# A designed three-helix minibinder against a viral DNA endonuclease V

The target is DNA endonuclease V from an unclassified Kanaloavirus; the chain used here may be a single domain of it. Every structure and every binding effect described below comes from computation, and none has been measured.

Target sequence: MDYKVIDNFLPEYIFPEVQETIVWNPEFPWYISPAVARQPGEDGDDGNWNWYASHTFYDMNRPSSPFWEIIDRYFLETFCKEDMCRSFIRAKANFYANKGDDLIEHPQHMDYGFQHTAAVFSLNTCDGFTRLADGTKIDSVANRIVFFDGSSQHNSTTCTNQKGRFNINFNFL

Starting binder sequence: MGIYFDTDEESEAFYEEVLAKMSPEDQEQYLQVFLEAVEYAEAAGELSPERLAALRRHYRIARKLVRESQQ

The predicted pose of the binder on its target:
Amino acid sequence: MDYKVIDNFLPEYIFPEVQETIVWNPEFPWYISPAVARQPGEDGDDGNWNWYASHTFYDMNRPSSPFWEIIDRYFLETFCKEDMCRSFIRAKANFYANKGDDLIEHPQHMDYGFQHTAAVFSLNTCDGFTRLADGTKIDSVANRIVFFDGSSQHNSTTCTNQKGRFNINFNFL
Amino acid sequence: MGIYFDTDEESEAFYEEVLAKMSPEDQEQYLQVFLEAVEYAEAAGELSPERLAALRRHYRIARKLVRESQQ
């Protein structure tokens, strides 16, 4: 599977600003979802409640957050300059809480069935990872981004050595 | 929209390139995602008339290309 990892993606003086805004800002809104990939109600009480929090910056071919500018300025401009992105689809922050148990690996999924680029930008270092279709693990390292085929199966995890795992997911053509 | 095309010719070239990488089934899925974005924008009323018209135009270009490729 083709993938590309870039460490220290944002300049040293910029990354703390992005991290502060999303991870440490009490005014940053998070929206709770009851499960990463499970249909509500169908599994009954199987003990596999994979709730997480998210914040959508861009969806439906438009910005959907007052925090969009930080994404536009520090990510989209770079993607366009590198000739990586000509049509932007979605940007969403994710928070996977440490639940005090073993590391939980979430079900595999694809973001969209059609071929496109996905990217995961890590806001903190932890023992969580992104697993790609061939089993490759991309560890969560602060200021690391991974680019891969978003139409391929992949999955997220929680973490056990931090309070939570924070990242930003991008989808584009 | 994260990226805007300067001309309809640029938009058409882009969609020709990306749609060529998709199976007919994936092309239909892409059009459906795009249509949902257009319908949301129409209902929400948050885009300027110019931006909404541009969004509709790009959807029509992509849709035309898919239909032509499947004849």

The starting design is a 71-residue minibinder with three helices, and helix 2 does much of the work in its modelled pose. Along that helix, binder residues Asp26, Gln29, Tyr30 and Val33 gather around the target's Phe114, with Gln29 also hydrogen-bonding to the backbone of Gly113 and Phe114. Further along, Ala37 and Tyr40 reach the target's Met60, and Tyr40 also bonds to Arg62. On helix 1, Phe14 rests against the target's Arg86, Ser87 and Leu173, while Glu17 forms a salt bridge with Arg86. Binder loops add Ile3 against Ser87, Met22 against Phe114 and Glu46 in a salt bridge with Arg62. Leu55, on helix 3, touches Asn61. The target thus offers a greasy patch around Phe114 and Leu173, flanked by two arginines.

1. The first mutant carries Tyr30Trp, in the middle of helix 2. What happens to predicted binding with Tyr30Trp is that it goes down. In the starting design, Tyr30 lies against the target's Phe114 and Leu173. The model places the tryptophan version too uncertainly for its contacts to be read. Both side chains are aromatic, so the likelier problem is size: the bulkier ring may not fit the space tyrosine fills. The starting design remains the incumbent.

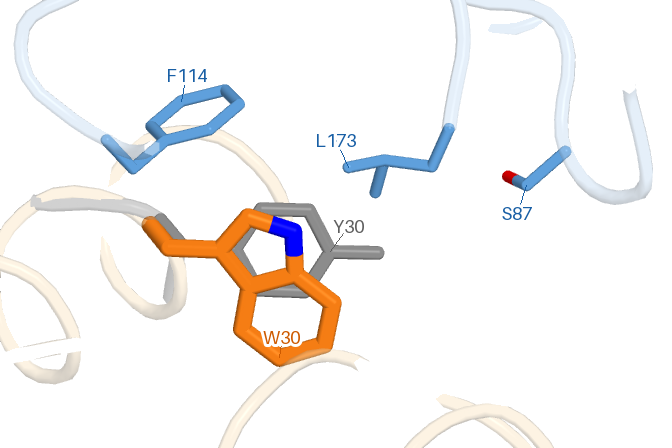
Close-up of Tyr30Trp laid onto the starting design's pose, with the old side chain in gray, the new one in orange and target residues Ser87, Phe114 and Leu173 in blue. Only one of the repeated predictions is pictured each time, with dashes for its possible hydrogen bonds; only those that persist from model to model count as bonds in the text.

2. The next change is Glu46Asp, in the loop after helix 2. The Glu46Asp variant is predicted to gain affinity for the target. Both the old and the new side chain form a salt bridge with the target's Arg62, so the negative charge that suits this arginine is kept on a shorter side chain. Elsewhere, Met1 picks up a contact with the target's Trp68, and Tyr40 loses its hydrogen bond to Arg62. These contacts don't fully explain the gain. This mutant becomes the incumbent.

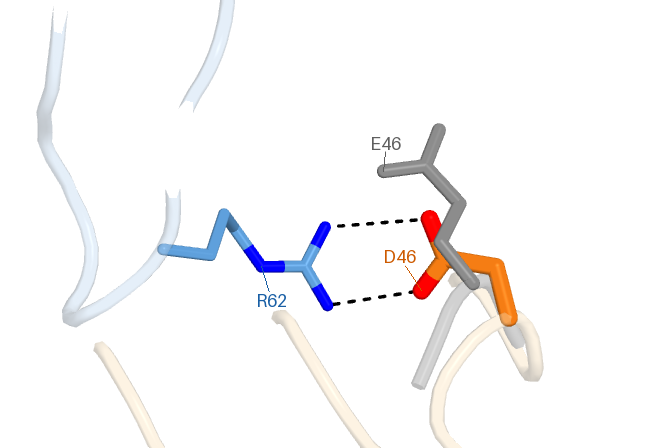
Close-up of Glu46Asp beside target residue Arg62.

3. Three changes come together here: Met1Leu at the N-terminus, Met22Gln in the loop between helices 1 and 2, and Ala37Glu on helix 2. As far as predicted binding to the target goes, the trio is beneficial. Met1 had touched the target's Trp68 and Leu76 and bonded to Tyr58 through its own backbone; Leu1 holds no steady contact. Gln22 gives up methionine's contact with Phe114, and its side chain bonds to the backbone of Gln115. Glu37 keeps alanine's contact with Met60 and adds a hydrogen bond to Asn61. The new polar contacts may outweigh what is lost at the N-terminus, though the three effects can't be separated. All three changes are carried forward.

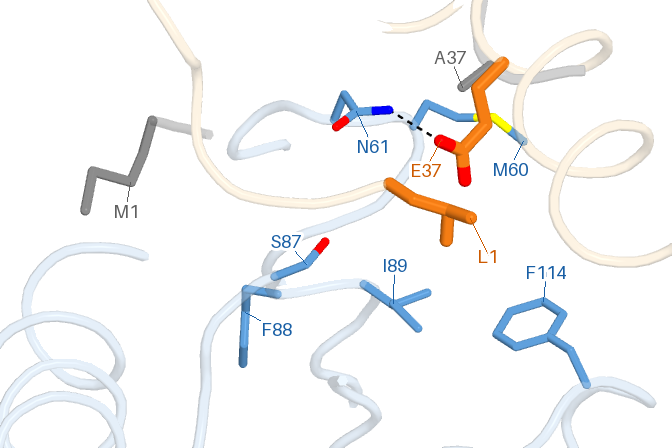
Close-up of Met1Leu and Ala37Glu, with the old binder laid onto the new pose and target residues Met60, Asn61, Ser87, Phe88, Ile89 and Phe114 drawn.

4. This mutant pairs Tyr30Asn with Arg51Gln on helix 3. Now, when it comes to this pair, predicted binding to the target gets much worse. Tyr30 had covered Phe114 and Leu173. Asn30 instead hydrogen-bonds to the target's Asn61 and Ser87 and to the backbone of Phe88, in a different overall pose. Arg51 had bonded to the backbone of Asn61, and Gln51 makes no steady contact. A small polar side chain probably can't replace tyrosine's cover over the greasy patch, but the loss of Arg51 may contribute. The incumbent stands.

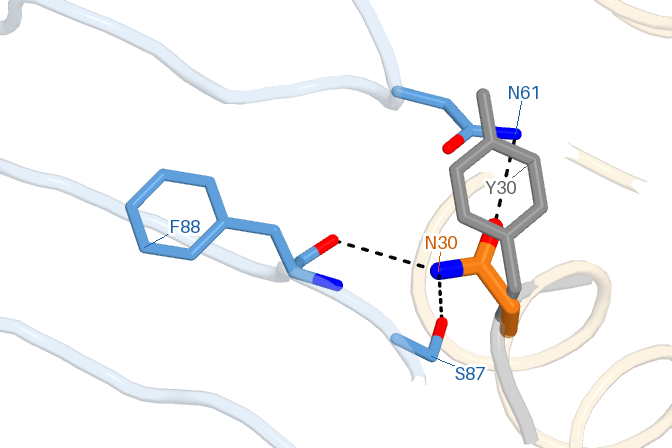
Close-up of Tyr30Asn, with the old binder laid onto the new pose and target residues Asn61, Ser87 and Phe88 drawn.

5. Two loop changes follow, Ile3Asn near the N-terminus and Leu47Phe beside Asp46. What happens to predicted binding with this pair is that it goes up. In the incumbent, Ile3 only brushes the target's Leu76, Cys80, Ser87 and Phe88. Asn3 hydrogen-bonds to Tyr58 and to the backbone of Phe88, which isoleucine's side chain can't do. Phe47 keeps leucine's contact with Arg62 and extends to Asn61. Neighbouring Tyr4 gains Leu76 and Cys80, while Val18 lets go of Leu173. Either change could be behind the gain, and the pair becomes part of the incumbent.

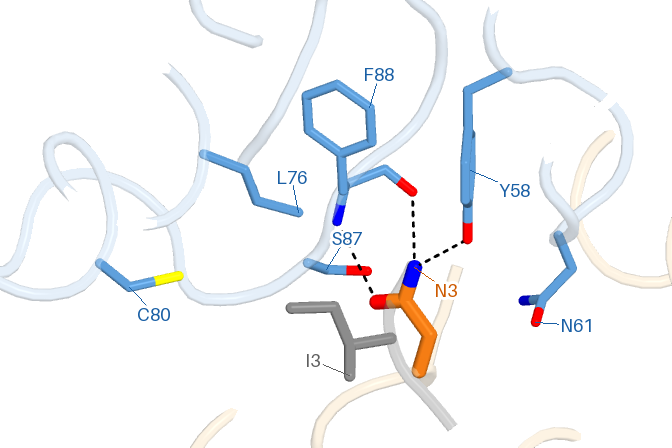
Close-up of Ile3Asn with target residues Tyr58, Asn61, Leu76, Cys80, Ser87 and Phe88.

6. Here Phe14Trp on helix 1 is combined with Phe47Pro in the loop. The double mutant is predicted to lose a great deal of affinity for the target. Phe14 had been set against the target's Arg86, Ser87 and Leu173, and Phe47 against Asn61 and Arg62. Neither new side chain is placed reliably, so there are no new contacts to compare. Proline is smaller than phenylalanine and has no aromatic ring, while tryptophan is larger; either swap could be at fault. The incumbent is unchanged.

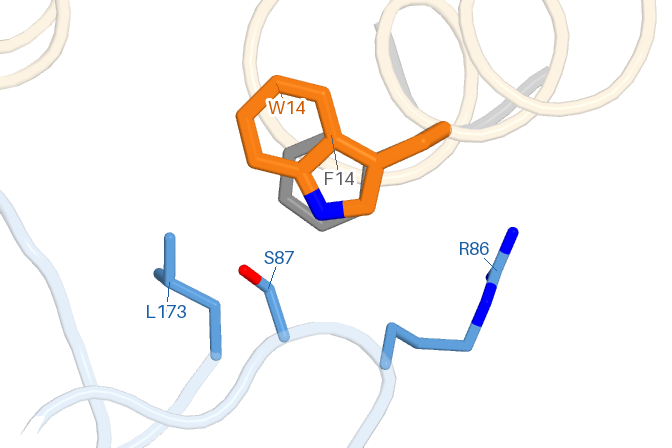
Close-up of Phe14Trp laid onto the incumbent's pose, with target residues Arg86, Ser87 and Leu173.

7. Asp26Ser, near the start of helix 2, is tried alone. As far as predicted binding goes, Asp26Ser is neutral. Aspartate touches the target's Phe114 and bonds to the backbone of Gln115; serine drops the first contact and keeps the second. That shared hydrogen bond may be what matters most here. Small rearrangements follow around Leu1, Gly2 and Val18, with contacts both won and lost. The change isn't carried forward.

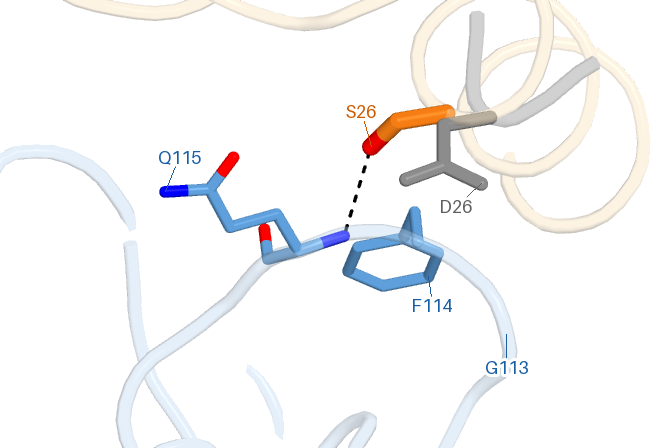
Close-up of Asp26Ser with target residues Gly113, Phe114 and Gln115.

8. This mutant combines Tyr4Ile in the N-terminal loop with Tyr30Gly and Glu36Met on helix 2. Now, when it comes to this trio, predicted binding gets much worse. Tyr4 had been touching the target's Leu76 and Cys80, and Tyr30 its Phe114 and Leu173, while Glu36 had no steady contact. None of the replacements is placed with confidence. Glycine has no side chain with which to cover Phe114, a plausible cause, but the trio doesn't isolate it. The incumbent holds.

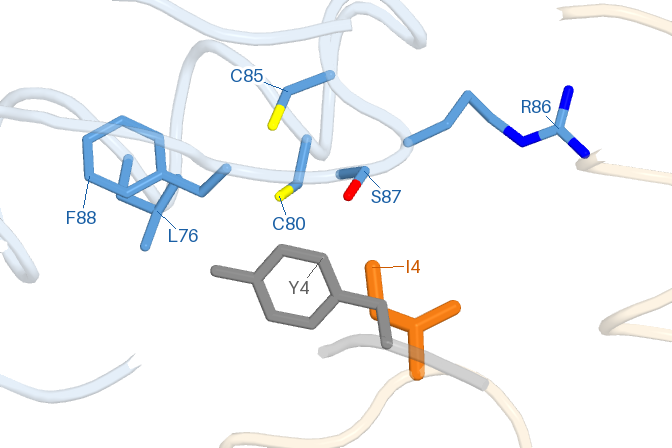
Close-up of Tyr4Ile laid onto the incumbent's pose, with target residues Leu76, Cys80, Cys85, Arg86, Ser87 and Phe88.

9. Gly2Ser and Gln22Ile, both in loops, are tried together. What happens to predicted binding with this pair is that it drops sharply. Gly2 had bonded to the target's Ser87 through its own backbone, and the side chain of Gln22 to the backbone of Gln115. The mutant's pose is too uncertain to show what replaces them. Isoleucine's side chain can't form a hydrogen bond, which may hurt at position 22, though Gly2Ser could equally be responsible. The incumbent stays.

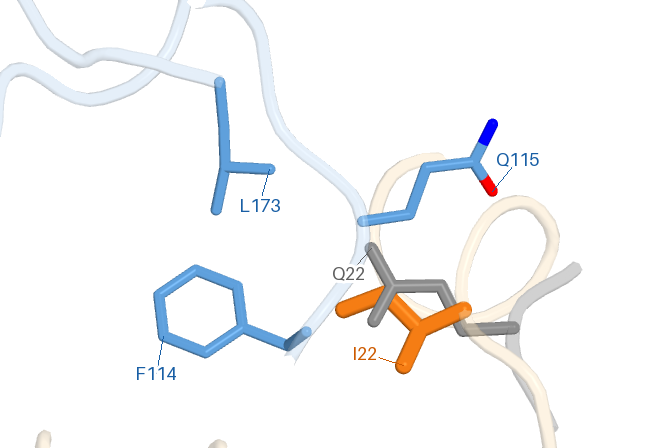
Close-up of Gln22Ile laid onto the incumbent's pose, with target residues Phe114, Gln115 and Leu173.

10. Asp26Ser returns, now with Val33Phe and Phe34Leu, all on helix 2. The triple mutant is predicted to gain affinity for the target. Ser26 again keeps the bond to the backbone of Gln115. Val33 touches the target's Tyr112 and Phe114; Phe33 holds both and adds Ile89. Position 34 has no steady contact before or after. Leu1 now meets Trp68 and Leu76. Since Asp26Ser alone was neutral, the larger aromatic surface at position 33 is a likely source of the gain, though not a proven one. This mutant becomes the incumbent.

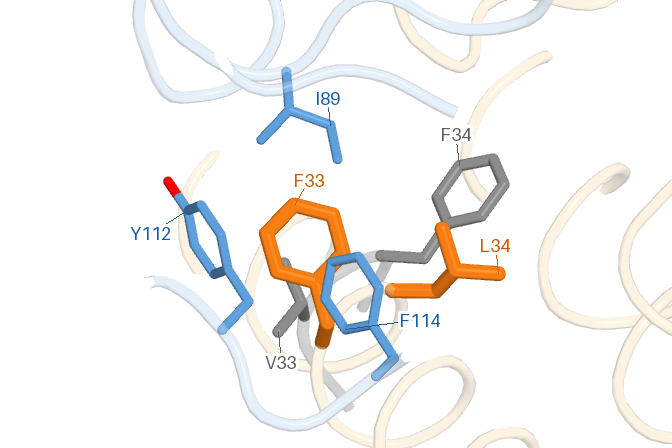
Close-up of Val33Phe and Phe34Leu with target residues Ile89, Tyr112 and Phe114.

11. Three polar positions change at once: Asn3Glu, Glu37Lys and Asp46Arg. As far as predicted binding goes, the trio is strongly detrimental. Asn3 had bonded to the target's Ser87 and, through its own backbone, to Asn61; Glu3 makes only glancing contacts. Glu37 had bonded to Asn61, which Lys37 merely grazes. Asp46 loses its salt bridge with Arg62, and Arg46 finds no steady partner. Placing a positive charge near the target's arginine would be expected to repel it, but the shares of the three changes are unknown. The incumbent remains.

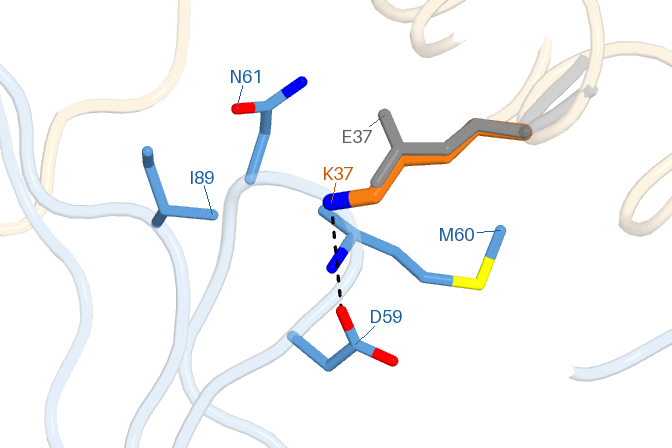
Close-up of Glu37Lys, with the old binder laid onto the new pose and target residues Asp59, Met60, Asn61 and Ile89 drawn.

12. Gln29Asp on helix 2 is paired with Leu55Ile on helix 3. Now, when it comes to this pair, predicted binding gets worse. Gln29 touches the target's Gly113 and Phe114, whereas Asp29 reaches only Gly113. Ile55 keeps leucine's contact with Asn61. Asn3 also loses its bonds to Asn61 and Ser87. The shorter, charged side chain at position 29 is the more likely culprit, without being isolated. The incumbent is kept.

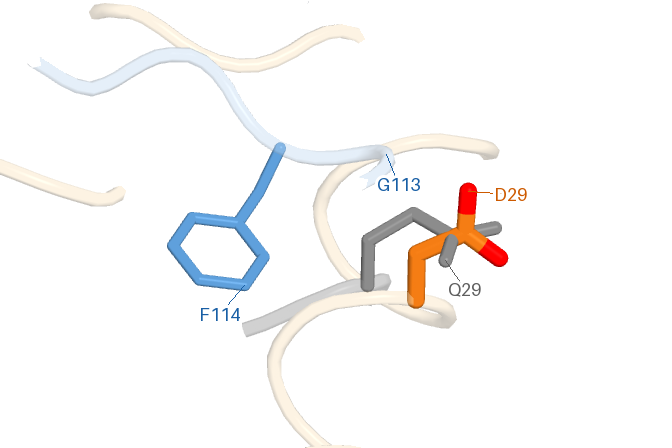
Close-up of Gln29Asp with target residues Gly113 and Phe114.

13. Phe47Tyr is a single change in the loop. What happens to predicted binding with Phe47Tyr is that it stays about where it was. Both rings lie against the target's Arg62, and tyrosine adds hydrogen bonds to Arg62 and to the backbone of Met60. Meanwhile, Leu1 loses Trp68, and the backbone bonds from Gly2 to Ser87 and from Asn3 to Asn61 disappear. Those losses may offset the new bonds. The incumbent keeps Phe47.

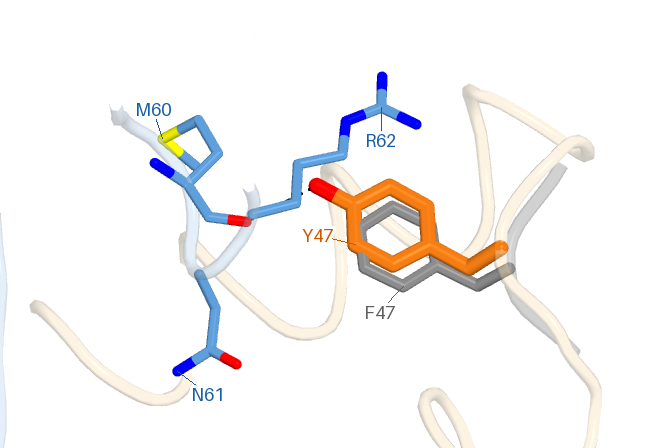
Close-up of Phe47Tyr with target residues Met60, Asn61 and Arg62.

14. Phe33Gly is tested alone on helix 2. The Phe33Gly variant is predicted to lose much of its affinity for the target. Phe33 had covered the target's Ile89, Tyr112 and Phe114; Gly33 touches nothing steadily, and the pose shifts. Removing the whole side chain leaves that greasy surface uncovered, which probably explains much of the loss. The incumbent stays in place.

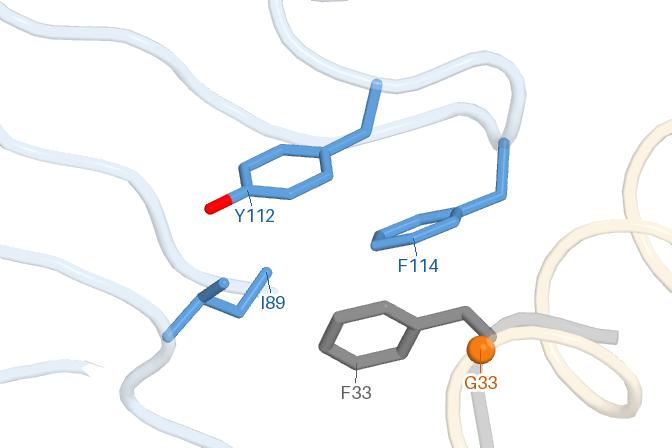
Close-up of Phe33Gly with target residues Ile89, Tyr112 and Phe114.

15. Glu17Trp on helix 1 is joined by Gln22Leu in the loop. As far as predicted binding goes, the pair is strongly detrimental. Trp17 still lies against the target's Arg86 but can't form glutamate's salt bridge. Leu22 still touches Gln115 but loses the hydrogen bond to its backbone. The pose shifts, and Phe14 lets go of Leu173. Losing a charge that pairs with Arg86 is a reasonable suspect, though position 22 may share the blame. The incumbent is retained.

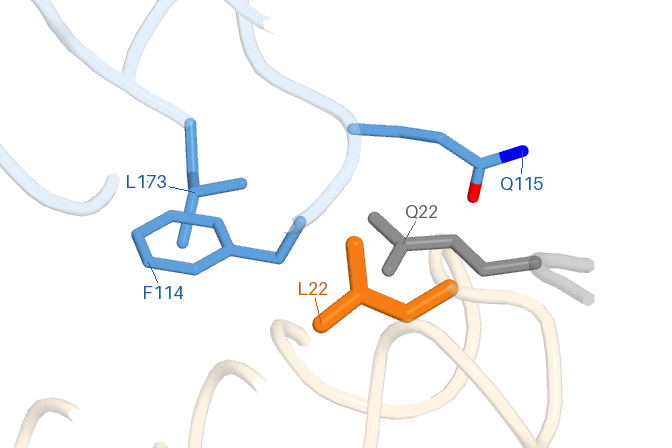
Close-up of Gln22Leu with target residues Phe114, Gln115 and Leu173.

The best design overall is therefore the mutant from paragraph 10, which is predicted to bind far better than the starting design.

Final binder sequence: LGNYFDTDEESEAFYEEVLAKQSPESQEQYLQFLLEEVEYAEAAGDFSPERLAALRRHYRIARKLVRESQQ

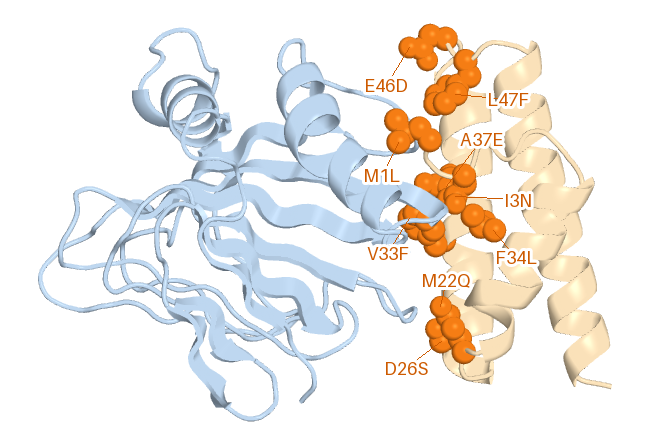
The whole final complex, with the target in pale blue, the binder in pale orange and the side chains that differ from the start shown as orange spheres.

What does this target want from a binder? The predictions favor an aromatic core on helix 2, set against the patch around Phe114. Tyrosine is the best residue tried at position 30: tryptophan alone does worse, and asparagine and glycine fail in combinations. Position 33 favors phenylalanine, and glycine there is costly. Phe14 extends this greasy contact to Leu173, though its only replacement was tested alongside another change.

Around that core, the predictions favor acidic side chains facing the target's arginines: Asp46 for Arg62 and, less certainly, Glu17 for Arg86. Polar side chains suit the edges, with Asn3 near Ser87, Gln22 and Ser26 at the backbone of Gln115, Gln29 by Gly113 and Phe114, and Glu37 at Asn61. Much of that evidence comes from combined changes. Position 47 accepts either phenylalanine or tyrosine against Arg62.

The things to avoid are stripping the aromatic side chains from helix 2 and, more tentatively, putting positive charge beside Arg62 or greasy side chains at position 22.